# A minibinder against a NIPSNAP family protein

The target is a NIPSNAP family protein from Actinomycetes.

Target sequence: MTSEPVIEIRTYLLKPGERAAYHRILRDEGAPLLEQFGIEVVAHGPSLLDDDHYFLVRAYPSLAARDAAEARFYGSAAWRDGPRTAVLSRLISYHEIVLPATPQSISALRAVLAGPAG

Starting binder sequence: SMSEEEREEVRRQLKKAAKQLVRLMYQARIDEEQAKELLKLLFADRGVSDEEVEEEFEEALEEFEAEIAKRKKRKKKKS

Predicted complex (target, then binder):
């Protein structure tokens, strides 16, 4: 089987002054909605070193599962009619990478990213 | 065993992952050593050595620091 887990690491640059609202939207609506679509949210939060960046880490059971889940999520009425506008209107740019993972590397990422609770 | 094409793809991934881990380090307050160890873990048993991983991380860090320095100069000029 070549269906190994993958992780997706996203980093966002947000419009000035918008990050607190962005975080509330992600915490209260965006992350729960991602989970409803079978997308594990490993960690998310505001940057601890500036006022304008935000990170989001997701995990999937395989690359194929990621492609399918993203198509379902971003094509859904729940996304379009829910947080989409609030999320996208606050975003300037982002970077992402998708990498093979193991239960061990996912756990390590979760532990490290949970440590800076601030 | 890995083909040459597979090894080249892993090296391309490593360059991109190093840049993203450096961004994540900056944003999530992961110290430099933690970020390097995460990158090594992510590339374990994928045909690159820990030394190669560290080299790519250090290169990505230098590039990121230069970019941050440029952004600070632009902000000062505009404000």
């Amino acid at each position: 089987m070549t269906s190994e887990p993958v992780i997706e690491i996203r980093t966002y640059l947000l419009k000035p002054g918008e990050r607190a609202a962005y975080h509330r939207i992600l915490r209260d609506e965006g992350a729960p909605l991602l989970e409803q679509f079978g997308i594990e949210v490993v960690a998310h939060g505001p940057s601890l070193l500036d006022d304008d960046h935000y990170f989001l880490v997701r995990a999937y059971p395989s690359l194929a599962a990621r492609d399918a889940a993203e198509a379902r999520f971003y094509g859904s009425a729940a996304w379009r009619d829910g947080p989409r506008t609030a999320v996208l209107s606050r975003l300037i740019s982002y970077h992402e990478i998708v990498l093979p993972a193991t239960p061990q590397s996912i756990s390590a990422l979760r532990a490290v990213l949970a440590g800076p609770a601030g | 065993s890995m083909s040459e094409e597979e090894r080249e793809e892993v090296r391309r991934q490593l360059k991109k992952a190093a840049k993203q881990l450096v961004r994540l380090m900056y944003q999530a307050r992961i110290d430099e050593e933690q970020a390097k160890e995460l990158l090594k873990l992510l590339f374990a048993d994928r045909g690159v050595s820990d030394e190669e991983v560290e080299e790519e991380f250090e290169e990505a860090l230098e590039e990121f620091e230069a970019e941050i320095a440029k952004r600070k100069k632009r902000k000062k000029k505009k404000s």

Every structure and binding outcome here comes from computational prediction, and none has been measured.

## Helix 1 and the target's strands

The first step is Q13L, in the binder's first helix, where the glutamine rests against target L99. As a result, predicted affinity rises sharply, and this variant becomes the parent, the best design so far and the basis for further mutations. The leucine touches target I97 as well as L99, and binder R46 gains a salt bridge to target E4. A nonpolar side chain probably suits this greasy patch better than an amide.

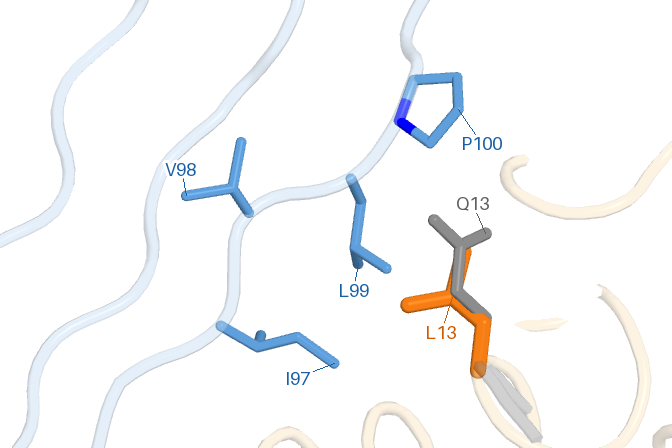
Q13L beside target I97 and L99, with the old side chain gray, the new one orange and target residues blue. These views use one predicted model apiece and draw its polar contacts as dashes; some don't hold up in repeat predictions, and the text doesn't count them.

The next step combines A17I, Q20Y and L24M. A17 touches target L99, and L24 sits against target I9, F55 and L113. Q20 lies on target I9, H95 and I97, hydrogen bonding to T11 and the backbones of I9 and H95. These mutations make the design a far worse predicted binder, with no reliable placement on the target. Tyrosine cannot reproduce an amide's hydrogen bonding, which is one possible cause.

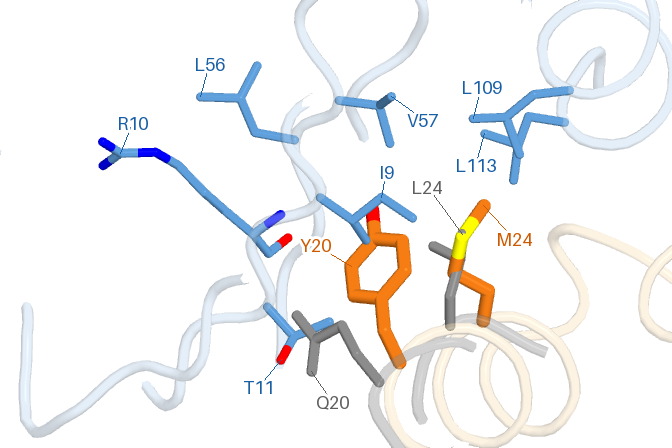
Q20Y and L24M overlaid on the parent's pose, near target I9, T11 and L113.

Q20W replaces the same glutamine, alongside R29L and Q34W. R29 leans on target L48, and Q34 grazes target V112. If these go ahead, the parent is expected to remain much the better binder. No credible complex emerges. Tryptophan may crowd the glutamine's site, though its effect is not isolated.

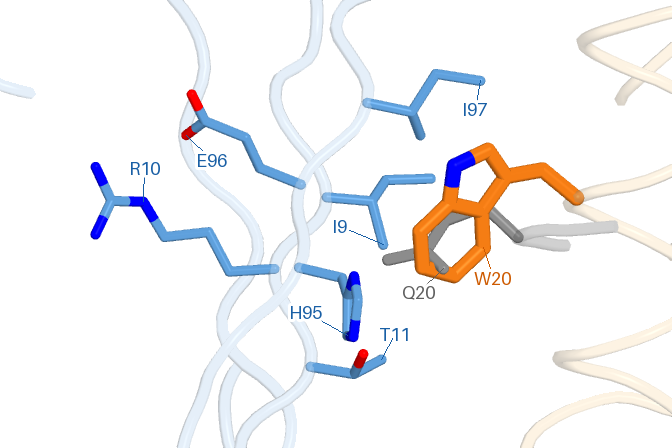
Q20W near target I9, T11, H95 and I97.

## The surface around target H53

Q27N comes with R71F. Q27 touches target T11, S47 and H53 and forms a backbone-to-backbone hydrogen bond with L48, while R71, in helix 3, has no lasting target contact. The variant looks like a far better binder in the prediction and becomes the parent. N27 lies against target T11, H53, Y54 and F55 and hydrogen bonds to the Y54 backbone. F71 meets target L13, D52 and H53, and binder Y26 gains hydrogen bonds to target S47 and D50. Either the new polar contacts or the added aromatic surface could help.

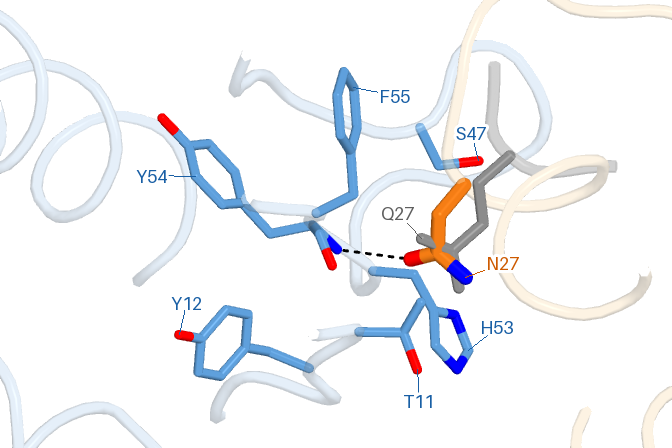
Q27N among target T11, H53, Y54 and F55.

N27Q alone undoes the asparagine, which bonds to the target Y54 backbone, and leaves F71 in place. This strongly disfavors predicted binding. The glutamine resumes its earlier contacts, and binder Y26 loses its bonds to target S47 and D50. In this parent, the shorter amide apparently supports a better hydrogen-bond network, and F71 alone does not match the pair.

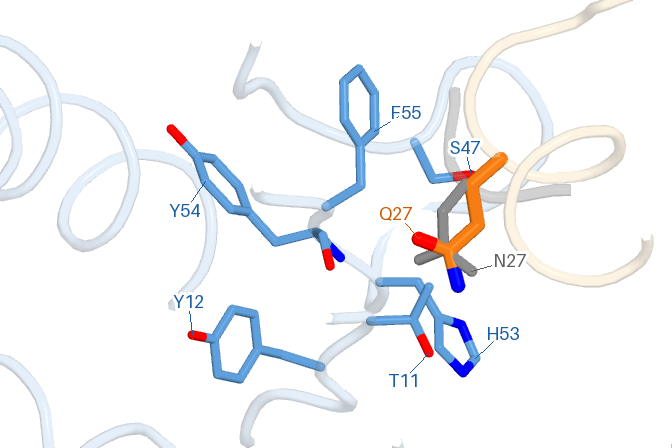
N27Q among target T11, S47, H53 and Y54.

## Around target H95 and D52

K16I and Q20S replace a lysine that skims target I97 and the glutamine bonded to target I9, T11 and H95. As a result, computed affinity falls steeply, and the binder has no dependable pose. Serine is probably too short to bridge those strands, although K16I may contribute.

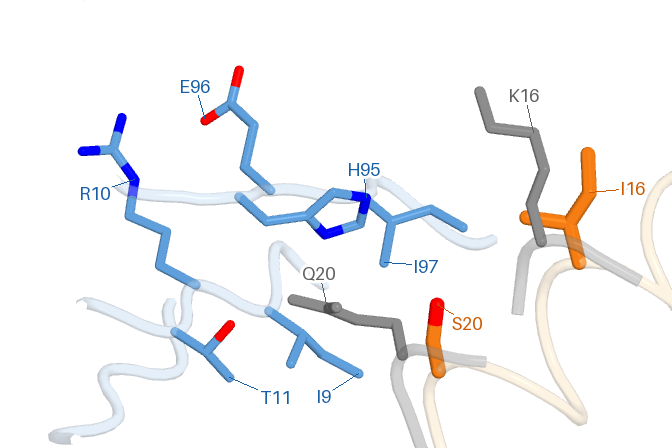
Q20S and K16I near target I9, T11, H95 and I97.

K75R changes a helix 3 lysine that rests on target D52 and forms a salt bridge with it. The mutation makes little difference to predicted binding, so the parent stays. Arginine keeps the salt bridge, suggesting that either positive side chain serves.

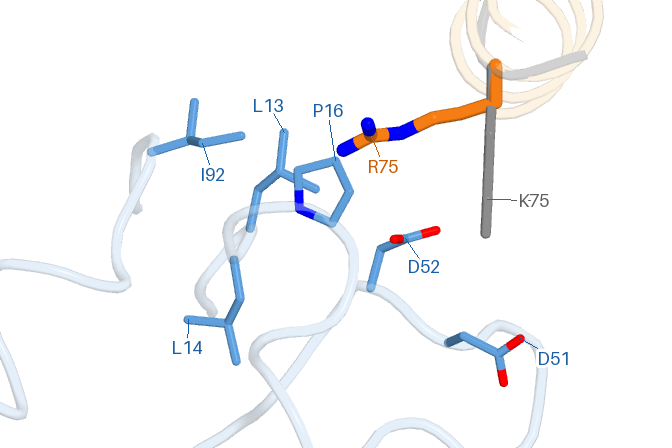
K75R near target P16 and D52.

R23V replaces an arginine lying across target T11 and H95. With it, the parent is expected to be the stronger binder by a wide margin. The variant finds no convincing pose. Valine lacks arginine's reach and polar tip and is a poorer helix former, any of which could matter.

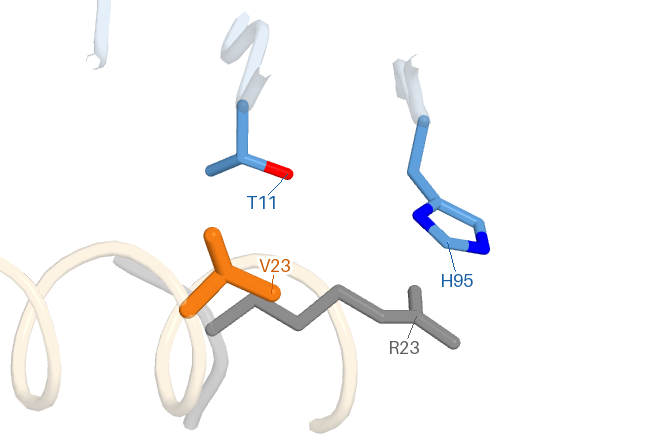
R23V overlaid on the parent's pose, beside target T11 and H95.

## The target loop from S47 to D52

This step combines K16Y, Y26E and I68T. K16 and I68 only brush target I97 and H53, respectively. Y26 contacts target L49, D50 and H53 and hydrogen bonds to S47 and D50. The variant looks much worse than the parent in the model, with no trustworthy placement. Swapping a ring for a negative charge beside target D50 is a plausible cause, though not a separately tested one.

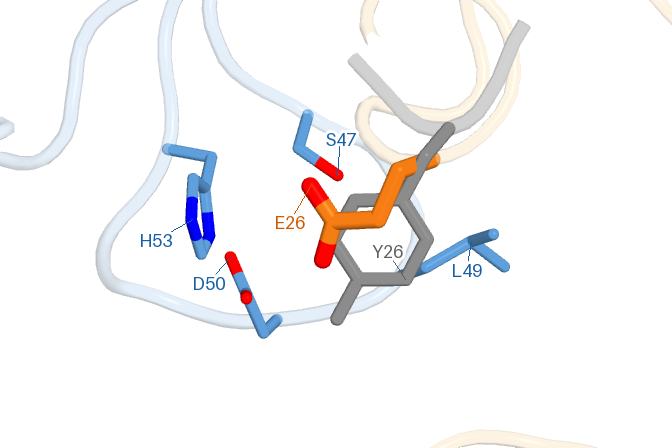
Y26E overlaid on the parent's pose, near target S47, L49, D50 and H53.

R29L now appears alone, in the loop after helix 1, where the arginine lies against target L48. It disfavors predicted binding. Leucine touches both target L48 and L49, so the contacts do not explain the decline.

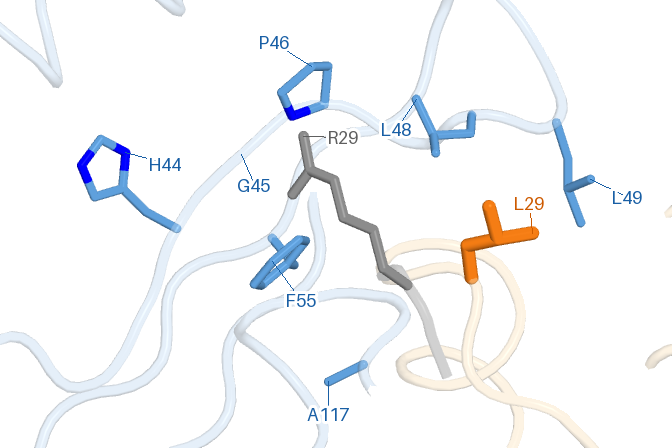
R29L beside target L48 and L49.

## The middle of helix 1 and its neighbors

R23E reverses the charge of the arginine on target T11 and H95. As a result, modelled affinity drops sharply. Glutamate keeps the T11 contact but loses H95, and binder Q20 loses its hydrogen bonds to target I9, T11 and H95. Together with the valine result, this suggests that arginine helps hold this stretch of helix in position.

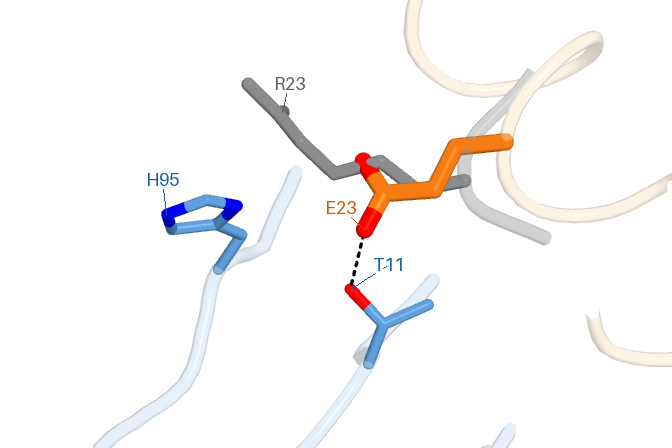
R23E beside target T11 and H95.

L24W and L38Y enlarge two leucines. L24 sits on target I9 and F55, while L38, in helix 2, meets A108, L109 and V112 of a target helix. The pair makes predicted binding far worse, leaving no well-defined complex. One or both rings may be too bulky for these nonpolar sites.

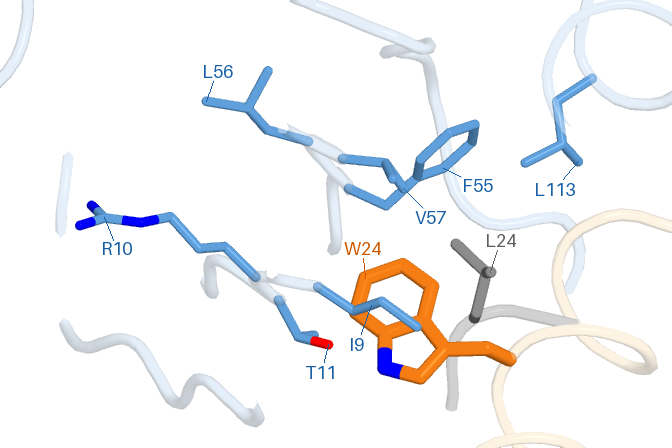
L24W near target I9, F55, V57 and L113.

K16R, L24T and R29S alter the residues at target I97, at I9 and F55, and at L48, respectively. If they go ahead, the parent is predicted to bind far better than the variant, which cannot be placed with confidence. The smaller, polar threonine and serine may leave hydrophobic target surface poorly covered.

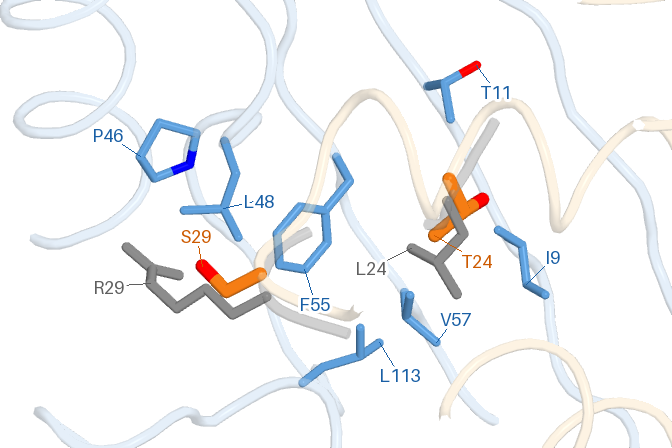
R29S and L24T near target I9, L48 and F55.

Next come L24M, N27I and R29G. L24 touches target I9 and F55, N27 bonds to the target Y54 backbone, and R29 covers target L48. This variant looks like a worse binder in the prediction. Methionine also reaches target T11 and L113, but glycine hardly meets L48. Isoleucine has no side-chain hydrogen bond to offer Y54, and binder Y26 loses its bonds to target S47 and D50. These losses may outweigh the added packing.

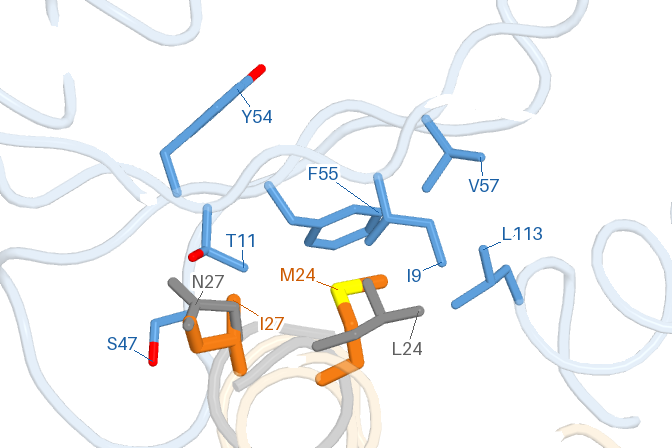
N27I and L24M near target I9, T11, Y54 and F55.

## Helices 2 and 3 and the hydrophobic contacts

K16R, A28L and L42F change the lysine near target I97, an alanine on target F55, and a helix 2 leucine against target I7 and S105. Together they disfavor predicted binding. R16 settles on target I97, L28 adds target L113, and F42 adds target L99, A101 and L109. However, binder N27 loses its bond to target Y54, and binder Y26 its bond to target S47. The extra bulk may nudge the helix away from these polar partners.

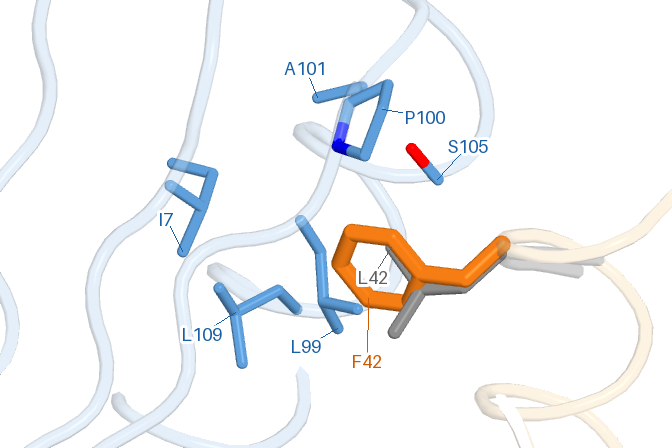
L42F near target I7, L99, S105 and L109.

N27Q returns, with I68Y and K75R. In the parent, N27 bonds to the target Y54 backbone, I68 grazes target H53, and K75 pairs with target D52. As a result of the three mutations, predicted affinity increases, and the variant becomes the parent. Y68 rests on target L49 and D50 and hydrogen bonds to D50. R75 keeps the salt bridge and reaches target P16, Q27 regains the backbone bond to target L48, and binder F64 meets target L49.

On their own, N27Q is strongly unfavorable and K75R is neutral. That makes the tyrosine's hold on the loop a likely contributor, but I68Y is never tried alone, and the mutations may depend on each other.

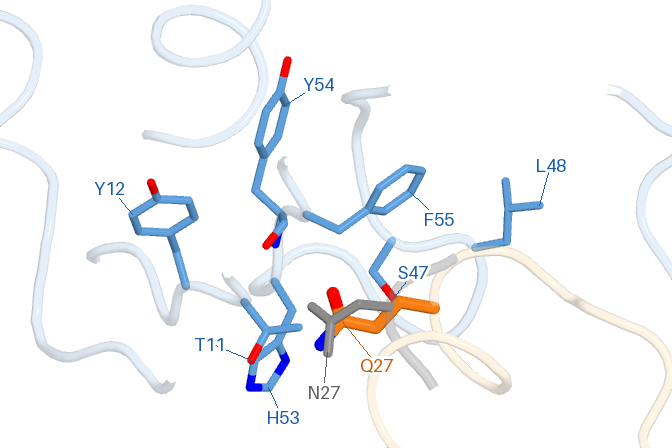
N27Q near target T11, S47, L48 and H53.

L24K and L41F replace a leucine now nestled among target I9, F55, V57 and L113, and another on target S105. They make the design a far worse predicted binder, with no reliable pose. Burying a lysine's charge among hydrophobic residues is probably costly, though L41F may share the responsibility.

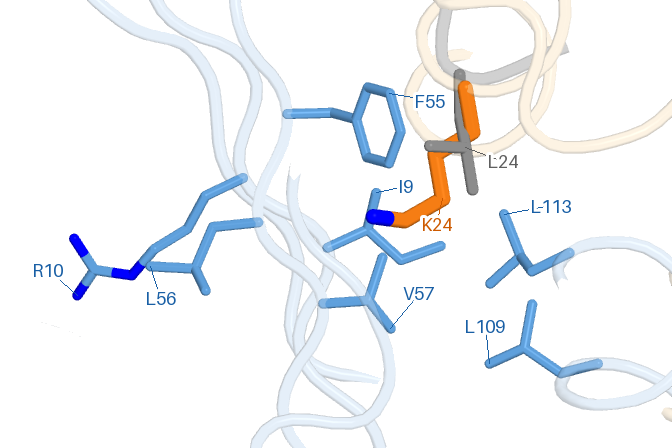
L24K overlaid on the parent's pose, near target I9, F55, V57 and L113.

A28I, F43L and F71M change the alanine on target F55, a phenylalanine just touching target L99, and the ring against target L13, D52 and H53. With these, the parent is expected to remain by far the better binder. No convincing complex forms. Crowding at binder position 28 or loss of the ring at 71 could be responsible.

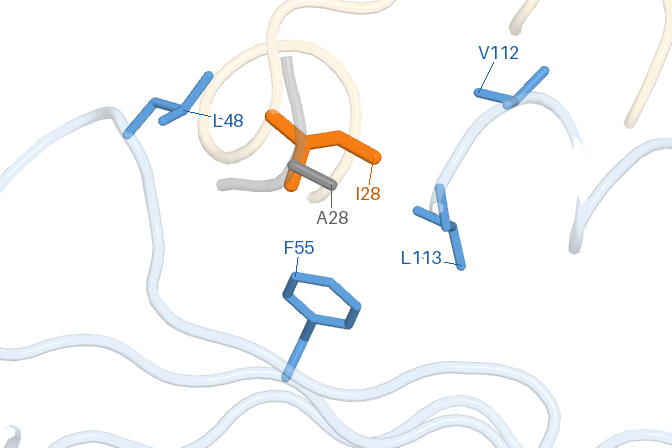
A28I near target L48, F55 and L113.

## What this target wants from a binder

The best design carries Q13L, I68Y, R71F and K75R, with position 27 back to glutamine. Its modelled interface is confident, and it is predicted to bind far better than the start.

Final binder sequence: SMSEEEREEVRRLLKKAAKQLVRLMYQARIDEEQAKELLKLLFADRGVSDEEVEEEFEEALEEFEAEYAKFKKRRKKKS

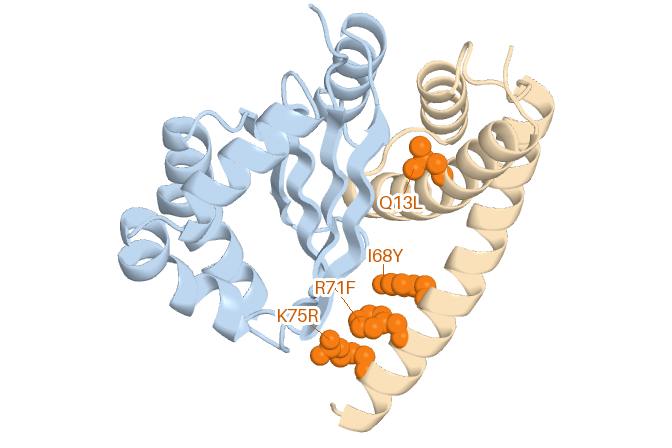
The whole final complex, with the target pale blue, the binder pale orange and side chains that differ from the start as orange spheres.

The predictions favor a binder whose first helix lies along the target's strands, with leucine at 13 on target I97 and L99, and arginine at 23 on target H95. They also favor keeping binder Q20 for its hydrogen bonds and binder L24 and L38 for hydrophobic packing, although these are only changed in combinations.

Around the target loop from S47 to D52, the favored binder has arginine at 29, aromatic rings at 26, 68 and 71, and a positive charge at 75 facing target D52. Position 27 suits an amide, with context deciding which: asparagine alongside I68 and K75, while glutamine works alongside Y68 and R75.

The predictions argue against valine or glutamate at binder position 23 and leucine at 29. Less directly, they discourage replacing Q20, putting charge or a large ring at 24, and enlarging A28. Extra nonpolar contact does not reliably improve predicted binding, especially when hydrogen bonds to the target's backbone are lost.